# A minibinder against a Clostridium LD-carboxypeptidase

The starting design was a 76-residue minibinder, with two helices and three strands, modelled against an LD-carboxypeptidase from Clostridium, possibly just one domain of that enzyme.

Target sequence: MELLKHGDSVGIVACSNGLDKKSNIIMKELEETLSILGFQTIFSNNLYRTKSIFNGSNKEKAEILMDFFNNPDIKAIFDVSGGDLANGILDYLDFEIIKKNPKLFFGYSDLTVILNAIYAKTGMKTCLYQIRNIVDENKDIQINNFKNTFINMKTNKEYNEITTVENKNLS

Starting binder: MTVYEIVKEVIKKHLKDERFVVKIYMNEDDDDTIVEIEGLLSAESILKLDEDIKEKAKKHGYKDFFVVLLLKNLKH

Modelled complex:
Amino acid sequence: MELLKHGDSVGIVACSNGLDKKSNIIMKELEETLSILGFQTIFSNNLYRTKSIFNGSNKEKAEILMDFFNNPDIKAIFDVSGGDLANGILDYLDFEIIKKNPKLFFGYSDLTVILNAIYAKTGMKTCLYQIRNIVDENKDIQINNFKNTFINMKTNKEYNEITTVENKNLS
Amino acid sequence: MTVYEIVKEVIKKHLKDERFVVKIYMNEDDDDTIVEIEGLLSAESILKLDEDIKEKAKKHGYKDFFVVLLLKNLKH
């Protein structure tokens, strides 16, 4: 797993439902928190809903995600959306681009369909995590754990591997 | 009950009928957990696994803790 470091750029996308415009306050807090962690934030230009729950066409949303994967300065991509629209972009993703440009990709809830498709088709690890947690209730715990898990710091904690369960006749 | 024991118990219940290998990584403070799942799982199974881990942890007094599920294919 490739760690983030101070000075890296990170991308913010919304591949499912567009965010309510009131979420602009939360996105500003997210950008500030990511800046404190050492990152420059690049927002997609279509985070917010413009009509009903939509924040652009499926093709437009997929193209933005592919542009972020193709951008070598972006070291991680965080999806901040949820809902039920993420499945619609799958046919427009270019998994060869993703395979050639592996990077950390985070999503939650409805994004699981995209996370699963990327991991199944490219072998790239994907992360089921909502980055908005670092600006929500209990943010101090979330920020500390995100730092320890994904940021290359002098004091990163060690993780112990424990292998526990295999399917091949559980009894 | 530790976070590790909660995660292990939920994983065993949810994945008993599917081909998989699970690796659990814990830090020393037992407050964040990386669960790597190697296998073909449906999106619904993955979301349910995540939800149940968090719900069981909440029932055992963990208000918020950090769980990340890393999805890894067996081969393509």

The binder's first strand ran along target residues 160 to 167, and its third paired with target Thr126 and Leu128. Its second helix lay against target Tyr108, Ser109 and Thr112, and its loops reached target Tyr119.

All structures and binding effects here were predicted by computer, not measured in a laboratory. Every mutation was made in the binder, and each mutant was built on and compared with the best design so far, called the template.

## The second helix and the outer strands

The first mutant changed aspartate 50 to asparagine. Asp50, in the second helix, hydrogen-bonded to target Tyr108 and lay against both that ring and target Leu128. With this mutation, binding would probably have been compromised. The mutant could not be placed reliably on the target. Asparagine is nearly the same size, which suggests that the charged carboxylate, a stronger hydrogen-bond acceptor, mattered here.

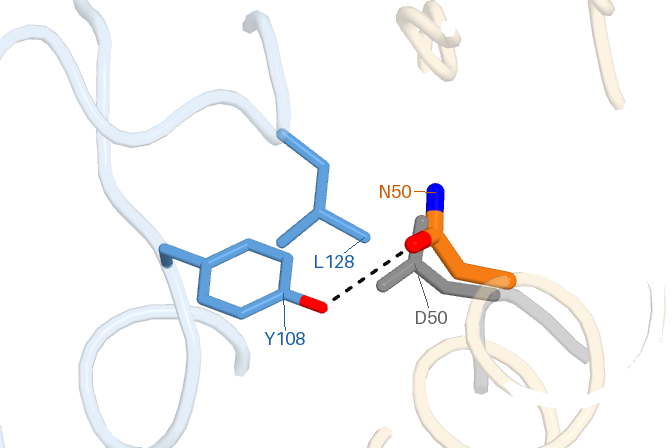
Aspartate 50 to asparagine beside target Tyr108 and Leu128, with the old side chain gray, the new one orange and target residues blue. Throughout, dashed lines are the polar contacts of just the one model drawn; the text goes by what most predictions agree on, which may be fewer bonds.

The next mutant combined asparagine 27 to leucine with phenylalanine 66 to leucine. Asn27, on the first strand, touched target Lys157 and Tyr159, while Phe66, on the third, nestled among target Tyr129, Asn145, Phe146, Thr149 and Phe150. Placed in the template, the pair shifted predicted binding unfavorably. No dependable complex emerged. Leucine may have filled the aromatic pocket poorly, though either mutation could have been responsible.

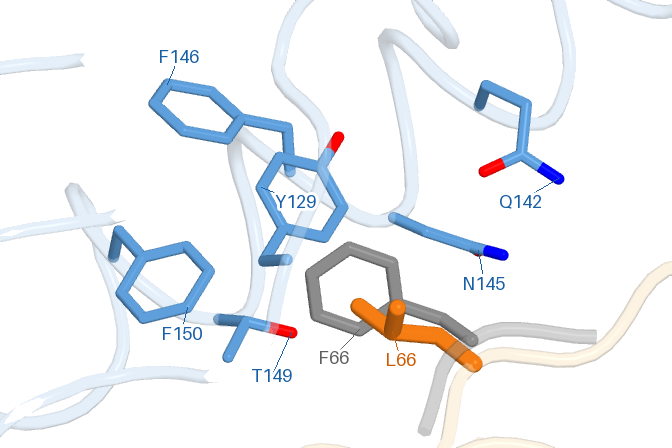
Phenylalanine 66 to leucine, with target Tyr129, Phe146 and Phe150.

Phenylalanine 20 to valine was tried alone. Phe20, on the first strand, rested on target residues 165 to 167 and made a backbone hydrogen bond with target Asn167. Relative to the template, this mutant was predicted to bind better, and it became the new template. Val20 only grazed target residues 163 to 165, and the strand lost backbone bonds to target Asn160 and Ile162. However, binder Phe65 and Phe66 gained contacts with target Gln142. The smaller side chain may have let the binder settle differently, since its own contacts did not explain the gain.

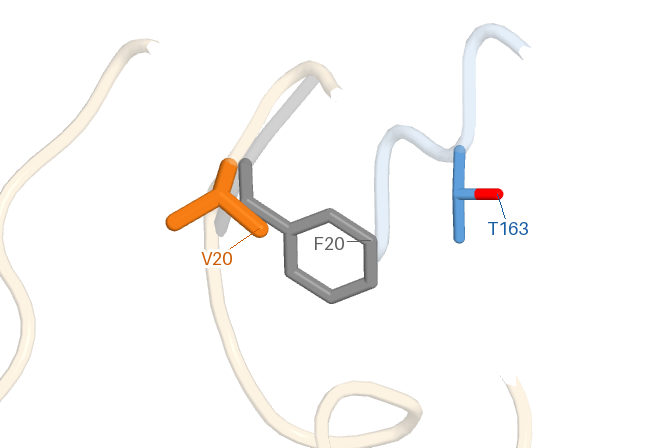
Phenylalanine 20 to valine near target Thr163, with the old binder laid onto the new pose.

Three mutations then came together: leucine 15 to glutamine, leucine 40 to alanine and leucine 71 to methionine. Leu15, in the first helix, brushed target Val165, and loop residue Leu40 covered target Tyr119 and Ala120. Leu71, on the third strand, touched target Tyr119 and bonded through its backbone to target Thr126. With these changes, binding would probably have been severely compromised. The binder's position became uncertain. Disturbed hydrophobic packing around target Tyr119 was one plausible cause.

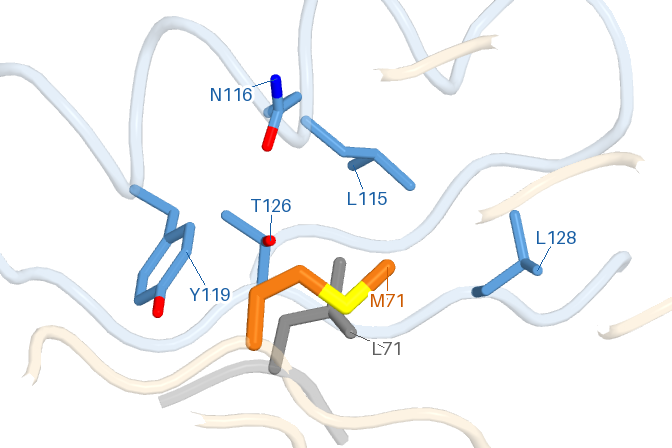
Leucine 71 to methionine, with target Leu115, Tyr119 and Thr126.

Aspartate 17 to glutamate was paired with phenylalanine 66 to histidine. Loop residue Asp17 lightly touched target Asn167, and Phe66 now sat against target Tyr129, Gln142, Asn145 and Phe146. In the template, these mutations shifted predicted binding very unfavorably. There was no trustworthy pose to inspect. Histidine's smaller, polar ring seemed the likelier cause, although it was not tested alone.

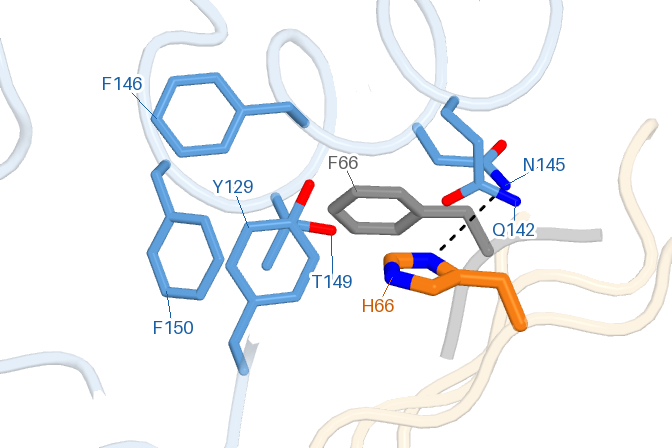
Phenylalanine 66 to histidine, with target Tyr129, Gln142 and Phe146.

## The loops and neighboring strands

Another mutant carried glutamate 18 to leucine, aspartate 31 to histidine and glycine 39 to isoleucine, all in loops. Glu18 skimmed target Val165 and Asn167, Asp31 had no lasting partner, and the Gly39 backbone hydrogen-bonded to target Tyr119. Relative to the template, this mutant was predicted to bind far worse. It could not be docked with confidence. Glycine permits backbone angles that isoleucine resists, so the loop beside target Tyr119 may have been strained.

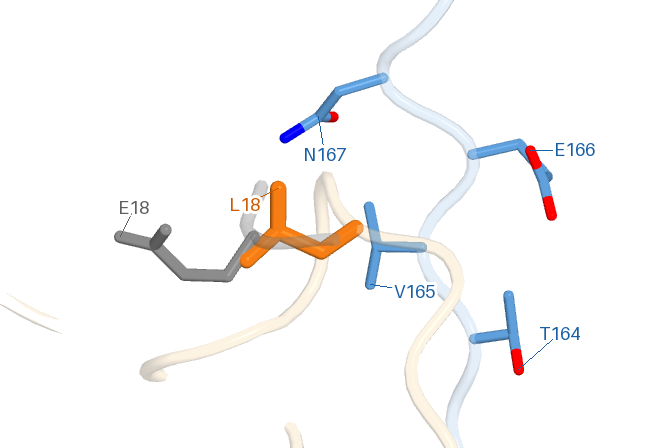
Glutamate 18 to leucine near target Val165 and Asn167, with the mutant laid onto the earlier design's pose.

Leucine 71 to isoleucine was a single mutation at the residue that touched target Tyr119 and paired with target Thr126. With it, binding would probably have been badly compromised. No reliable arrangement was found. Isoleucine is just as large and hydrophobic but branches closer to the backbone, so this site seemed to depend on leucine's particular shape.

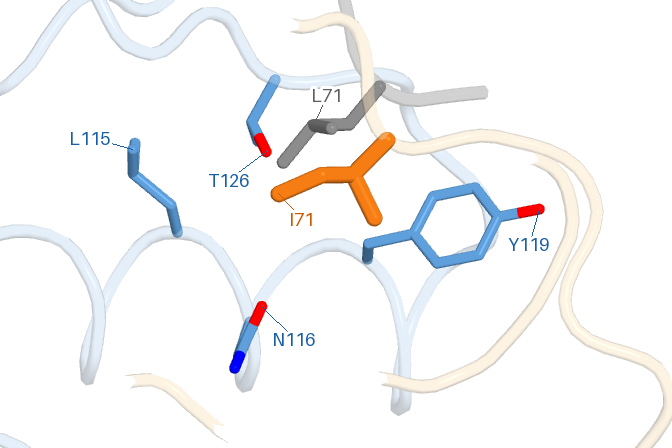
Leucine 71 to isoleucine, with target Leu115, Asn116, Tyr119 and Thr126.

Next came isoleucine 24 to glutamate, glutamate 36 to phenylalanine and phenylalanine 66 to isoleucine. Ile24 loosely bordered target residues 158 to 161, Glu36 on the second strand formed a salt bridge with target Lys125, and Phe66 occupied its pocket. Together in the template, they shifted predicted binding sharply for the worse. The pose was unresolved. An added charge, a removed salt bridge and a missing ring could each have contributed.

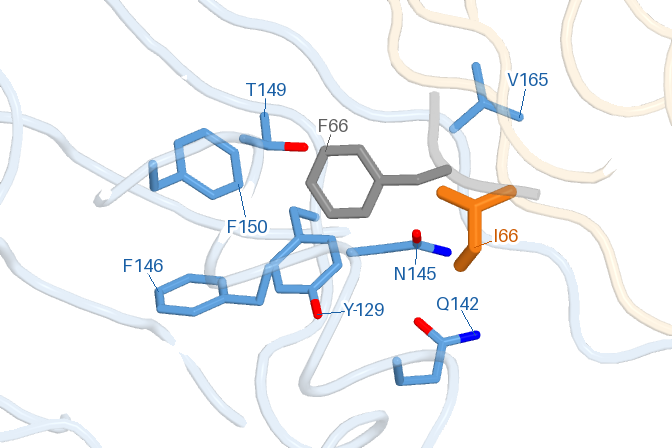
Phenylalanine 66 to isoleucine, with target Tyr129, Phe146 and Phe150.

The following mutant had valine 22 to alanine, leucine 49 to isoleucine and lysine 72 to glutamine. Val22 paired through its backbone with target Ile162, Leu49 in the second helix had no steady target contact, and loop residue Lys72 lay against the like-charged target Lys125. Relative to the template, it was predicted to bind better, and all three mutations were carried forward. Gln72 hydrogen-bonded to target Lys125 and, through its backbone, to target Tyr119. Ala22 paired with target Val165 instead, Ile49 still had no partner, and the first helix gained contacts with target Thr163 and Val165. Relief of charge repulsion was a likely contributor, though it was not isolated.

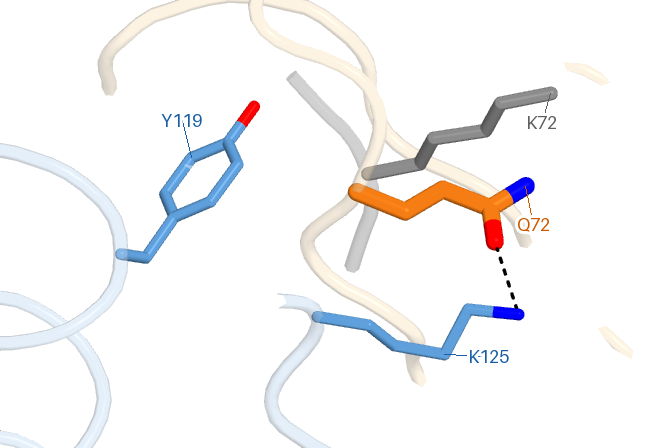
Lysine 72 to glutamine, with target Tyr119 and Lys125.

Leucine 41 to phenylalanine accompanied leucine 70 to isoleucine. The backbone of loop residue Leu41 bonded to target Asn116, and Leu70, on the third strand, touched target Cys127 and Phe150. With both changes, binding would probably have been compromised. Phe41 kept the backbone bond and Ile70 added contact with target Lys125, but the first helix lost its hold on target Thr163 and Val165, and a backbone bond to target Asn160 disappeared. The local contacts offered no clear explanation.

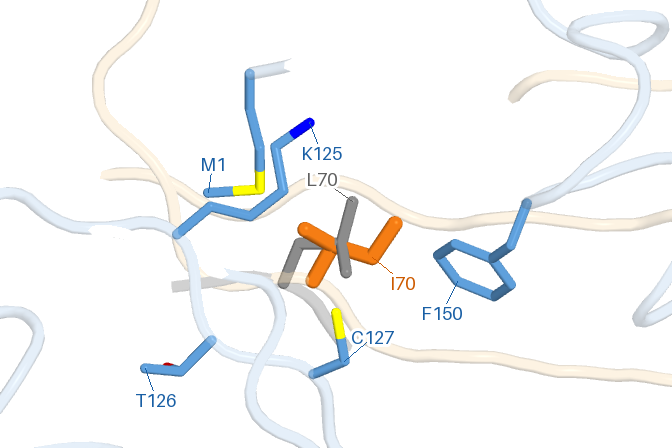
Leucine 70 to isoleucine, with target Lys125, Cys127 and Phe150.

Three loop mutations followed: glutamate 28 to serine, glycine 39 to valine and glutamine 72 to aspartate. Glu28 hydrogen-bonded to target Asn160 near the like-charged target Glu158. Gly39 and Gln72 both bonded to target Tyr119, and Gln72 also to target Lys125. Placed in the template, the set shifted predicted binding very unfavorably. Asp72 formed a salt bridge with target Lys125, but Ser28 lost contact, Val39 lost its bond to target Tyr119, and links to target Val165 and Asn167 vanished. A branched residue at position 39 again looked suspect, and the new salt bridge did not compensate for the losses.

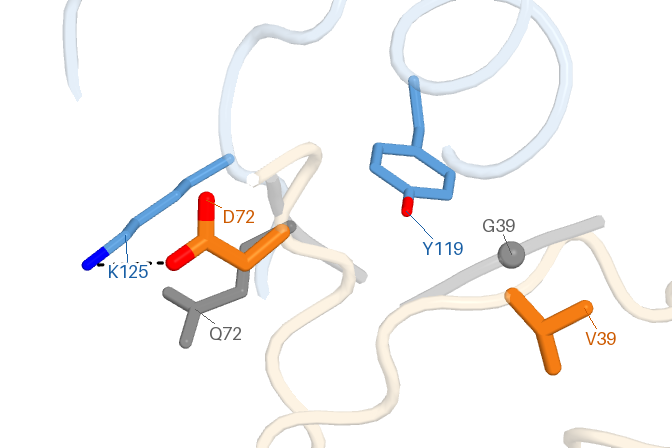
Glutamine 72 to aspartate and glycine 39 to valine, with target Tyr119 and Lys125.

## The target's 141–150 helix and its surroundings

Aspartate 64 to glycine and phenylalanine 65 to leucine altered the loop before the third strand. Asp64 hydrogen-bonded to target Asn138 and touched target Ile141, while the Phe65 backbone bonded to target Gln142. Relative to the template, this mutant was predicted to bind far better, and it took over as template. Both new residues made backbone bonds to target Gln142, binder Asn27 and Asp31 gained bonds to target Asn145, and binder Val68 reached target Phe150. Some contacts with target Asn160 and Thr163 were lost. A less bulky, more flexible loop may have fitted closer to the target helix, though neither mutation could be credited alone.

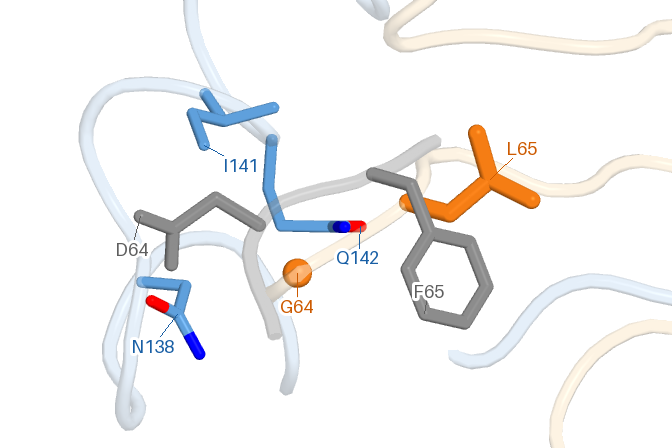
Aspartate 64 to glycine and phenylalanine 65 to leucine, with target Asn138, Ile141 and Gln142.

Leucine 15 to valine, phenylalanine 66 to leucine and asparagine 73 to alanine were then combined. Leu15 brushed target Asn167, loop residue Asn73 brushed target Tyr119 and Gly123, and Phe66 filled its usual pocket. With these mutations, binding would probably have been severely compromised. Val15 and Ala73 stayed peripheral, while Leu66 kept only a faint contact with target Tyr129. Binder Asn27 and Asp31 lost their bonds to target Asn145, although binder Asp32 gained one. An underfilled pocket was the most plausible reading.

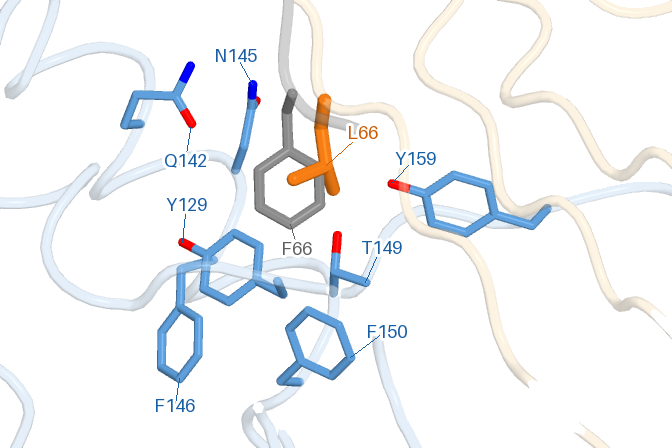
Phenylalanine 66 to leucine, with target Tyr129, Gln142, Asn145 and Phe146.

Another mutant changed leucine 15, valine 20 and leucine 47 each to methionine. Leu15 was marginal, Val20 now had no steady contact, and Leu47, in the second helix, rested on target Ser109 and Thr112. In the template, the three shifted predicted binding strongly for the worse. Met15 and Met20 made backbone bonds to target Asn167, and Met47 left target Thr112 to touch target Tyr108 and Leu128. Meanwhile, binder Asn27 and Asp31 lost their bonds to target Asn145. The longer side chains may have drawn the binder away from that helix.

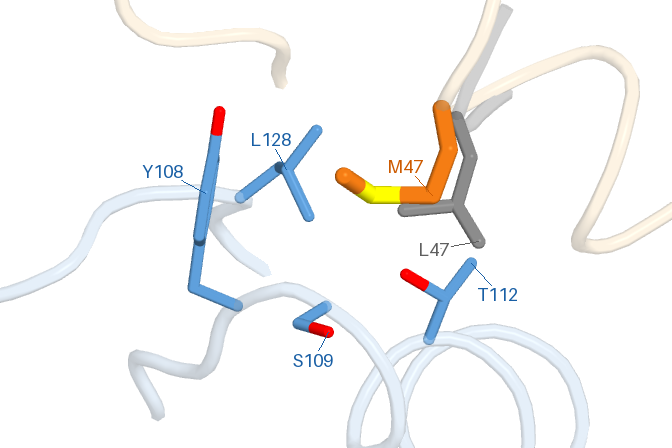
Leucine 47 to methionine, with target Tyr108, Ser109, Thr112 and Leu128.

Valine 21 to lysine came with aspartate 31 to threonine and leucine 70 to isoleucine. Val21, on the first strand, skimmed target residues 164 to 166. Asp31 touched target Ile141 and bonded to target Asn145, and Leu70 lay against target Lys125 and Cys127. Relative to the template, this mutant was predicted to bind better, and it became the template. Lys21 formed a salt bridge with target Glu161, Thr31 kept the bond to target Asn145, and Ile70 added target Phe150. Binder Asp32 also paired with target Lys157, and binder Ile37 and Leu74 engaged target Tyr119. Complementary charges probably helped. Ile70 had also appeared in a poorer mutant, so its own effect remained unclear.

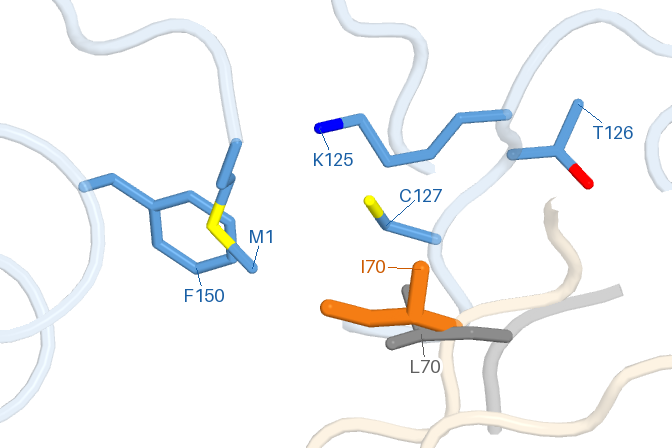
Leucine 70 to isoleucine, with target Lys125, Cys127 and Phe150.

Glutamate 28 to glutamine, phenylalanine 66 to histidine and leucine 74 to glutamate were tried together. Glu28 grazed target Asn156, Phe66 held its pocket, and loop residue Leu74 covered target Tyr119 and Ala120. With these changes, binding would probably have been badly compromised. Gln28 remained peripheral, His66 lost target Gln142 and Phe146, and Glu74 made no lasting contact. Hydrogen bonds to target Asn145 and the salt bridge to target Lys157 also disappeared. Polar residues seemed ill suited to the two hydrophobic patches.

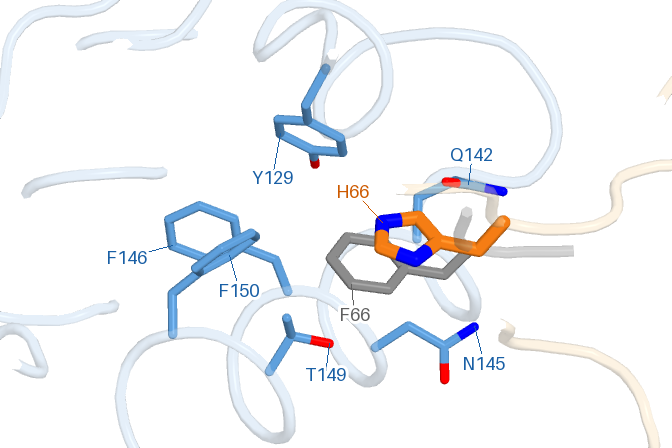
Phenylalanine 66 to histidine, with target Tyr129, Gln142, Asn145 and Phe146.

Lysine 63 to asparagine changed a loop residue that only skirted target Asn138 and Ile141. Placed in the template, it left predicted binding about where it was, and it was not kept. Asn63 made the same faint contacts, although binder Asp32 lost its salt bridge to target Lys157. This position probably contributed little.

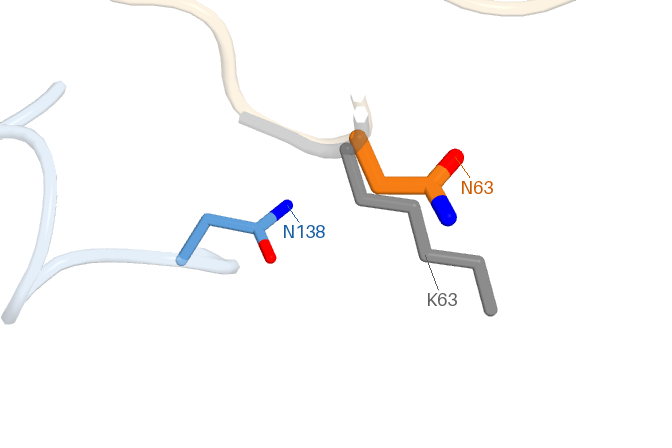
Lysine 63 to asparagine, with target Asn138.

## The whole interface

The best design carried Val20, Lys21, Ala22, Thr31, Ile49, Gly64, Leu65, Ile70 and Gln72. It was predicted to bind far better than the starting design, with a confidently modelled interface.

Final binder: MTVYEIVKEVIKKHLKDERVKAKIYMNEDDTDTIVEIEGLLSAESILKIDEDIKEKAKKHGYKGLFVVLILQNLKH

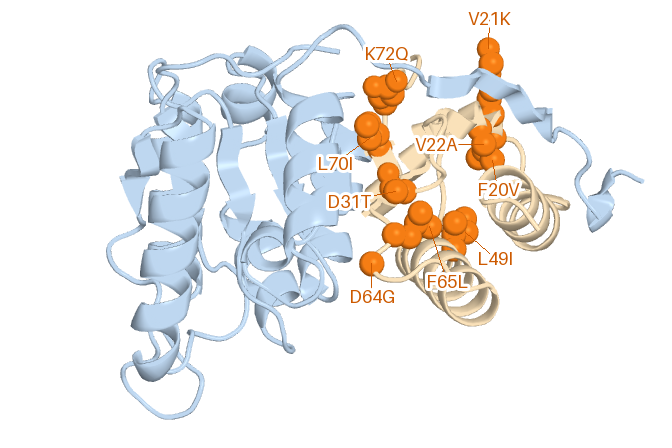
The final complex, with the target pale blue, the binder pale orange and side chains that differ from the start shown as orange spheres.

The predictions favored a binder that paired its backbone with target Thr126 and Leu128 on one side and target residues 158 to 164 on the other, although the latter pairing shifted between designs. Single mutations gave the clearest support to binder Asp50 against target Tyr108, leucine rather than isoleucine at 71 against target Tyr119, and valine rather than phenylalanine at 20.

Evidence from combined mutations pointed to phenylalanine at binder position 66, against target Tyr129 and Phe146, since every mutant that replaced it fared worse. It also favored glycine at 39, leucines at 40 and 74 over target Tyr119 and Ala120, and leucine at 47 against target Thr112. The preferred designs had a compact Gly64–Leu65 loop beside target Gln142, hydrogen-bonding side chains at 27 and 31 for target Asn145, lysine at 21 opposite target Glu161, and neutral glutamine at 72 beside target Lys125.

The predictions argued against neutralizing binder position 50, placing branched residues at 39, shrinking the side chain at 66 or making it polar, and facing target Lys125 with another positive charge.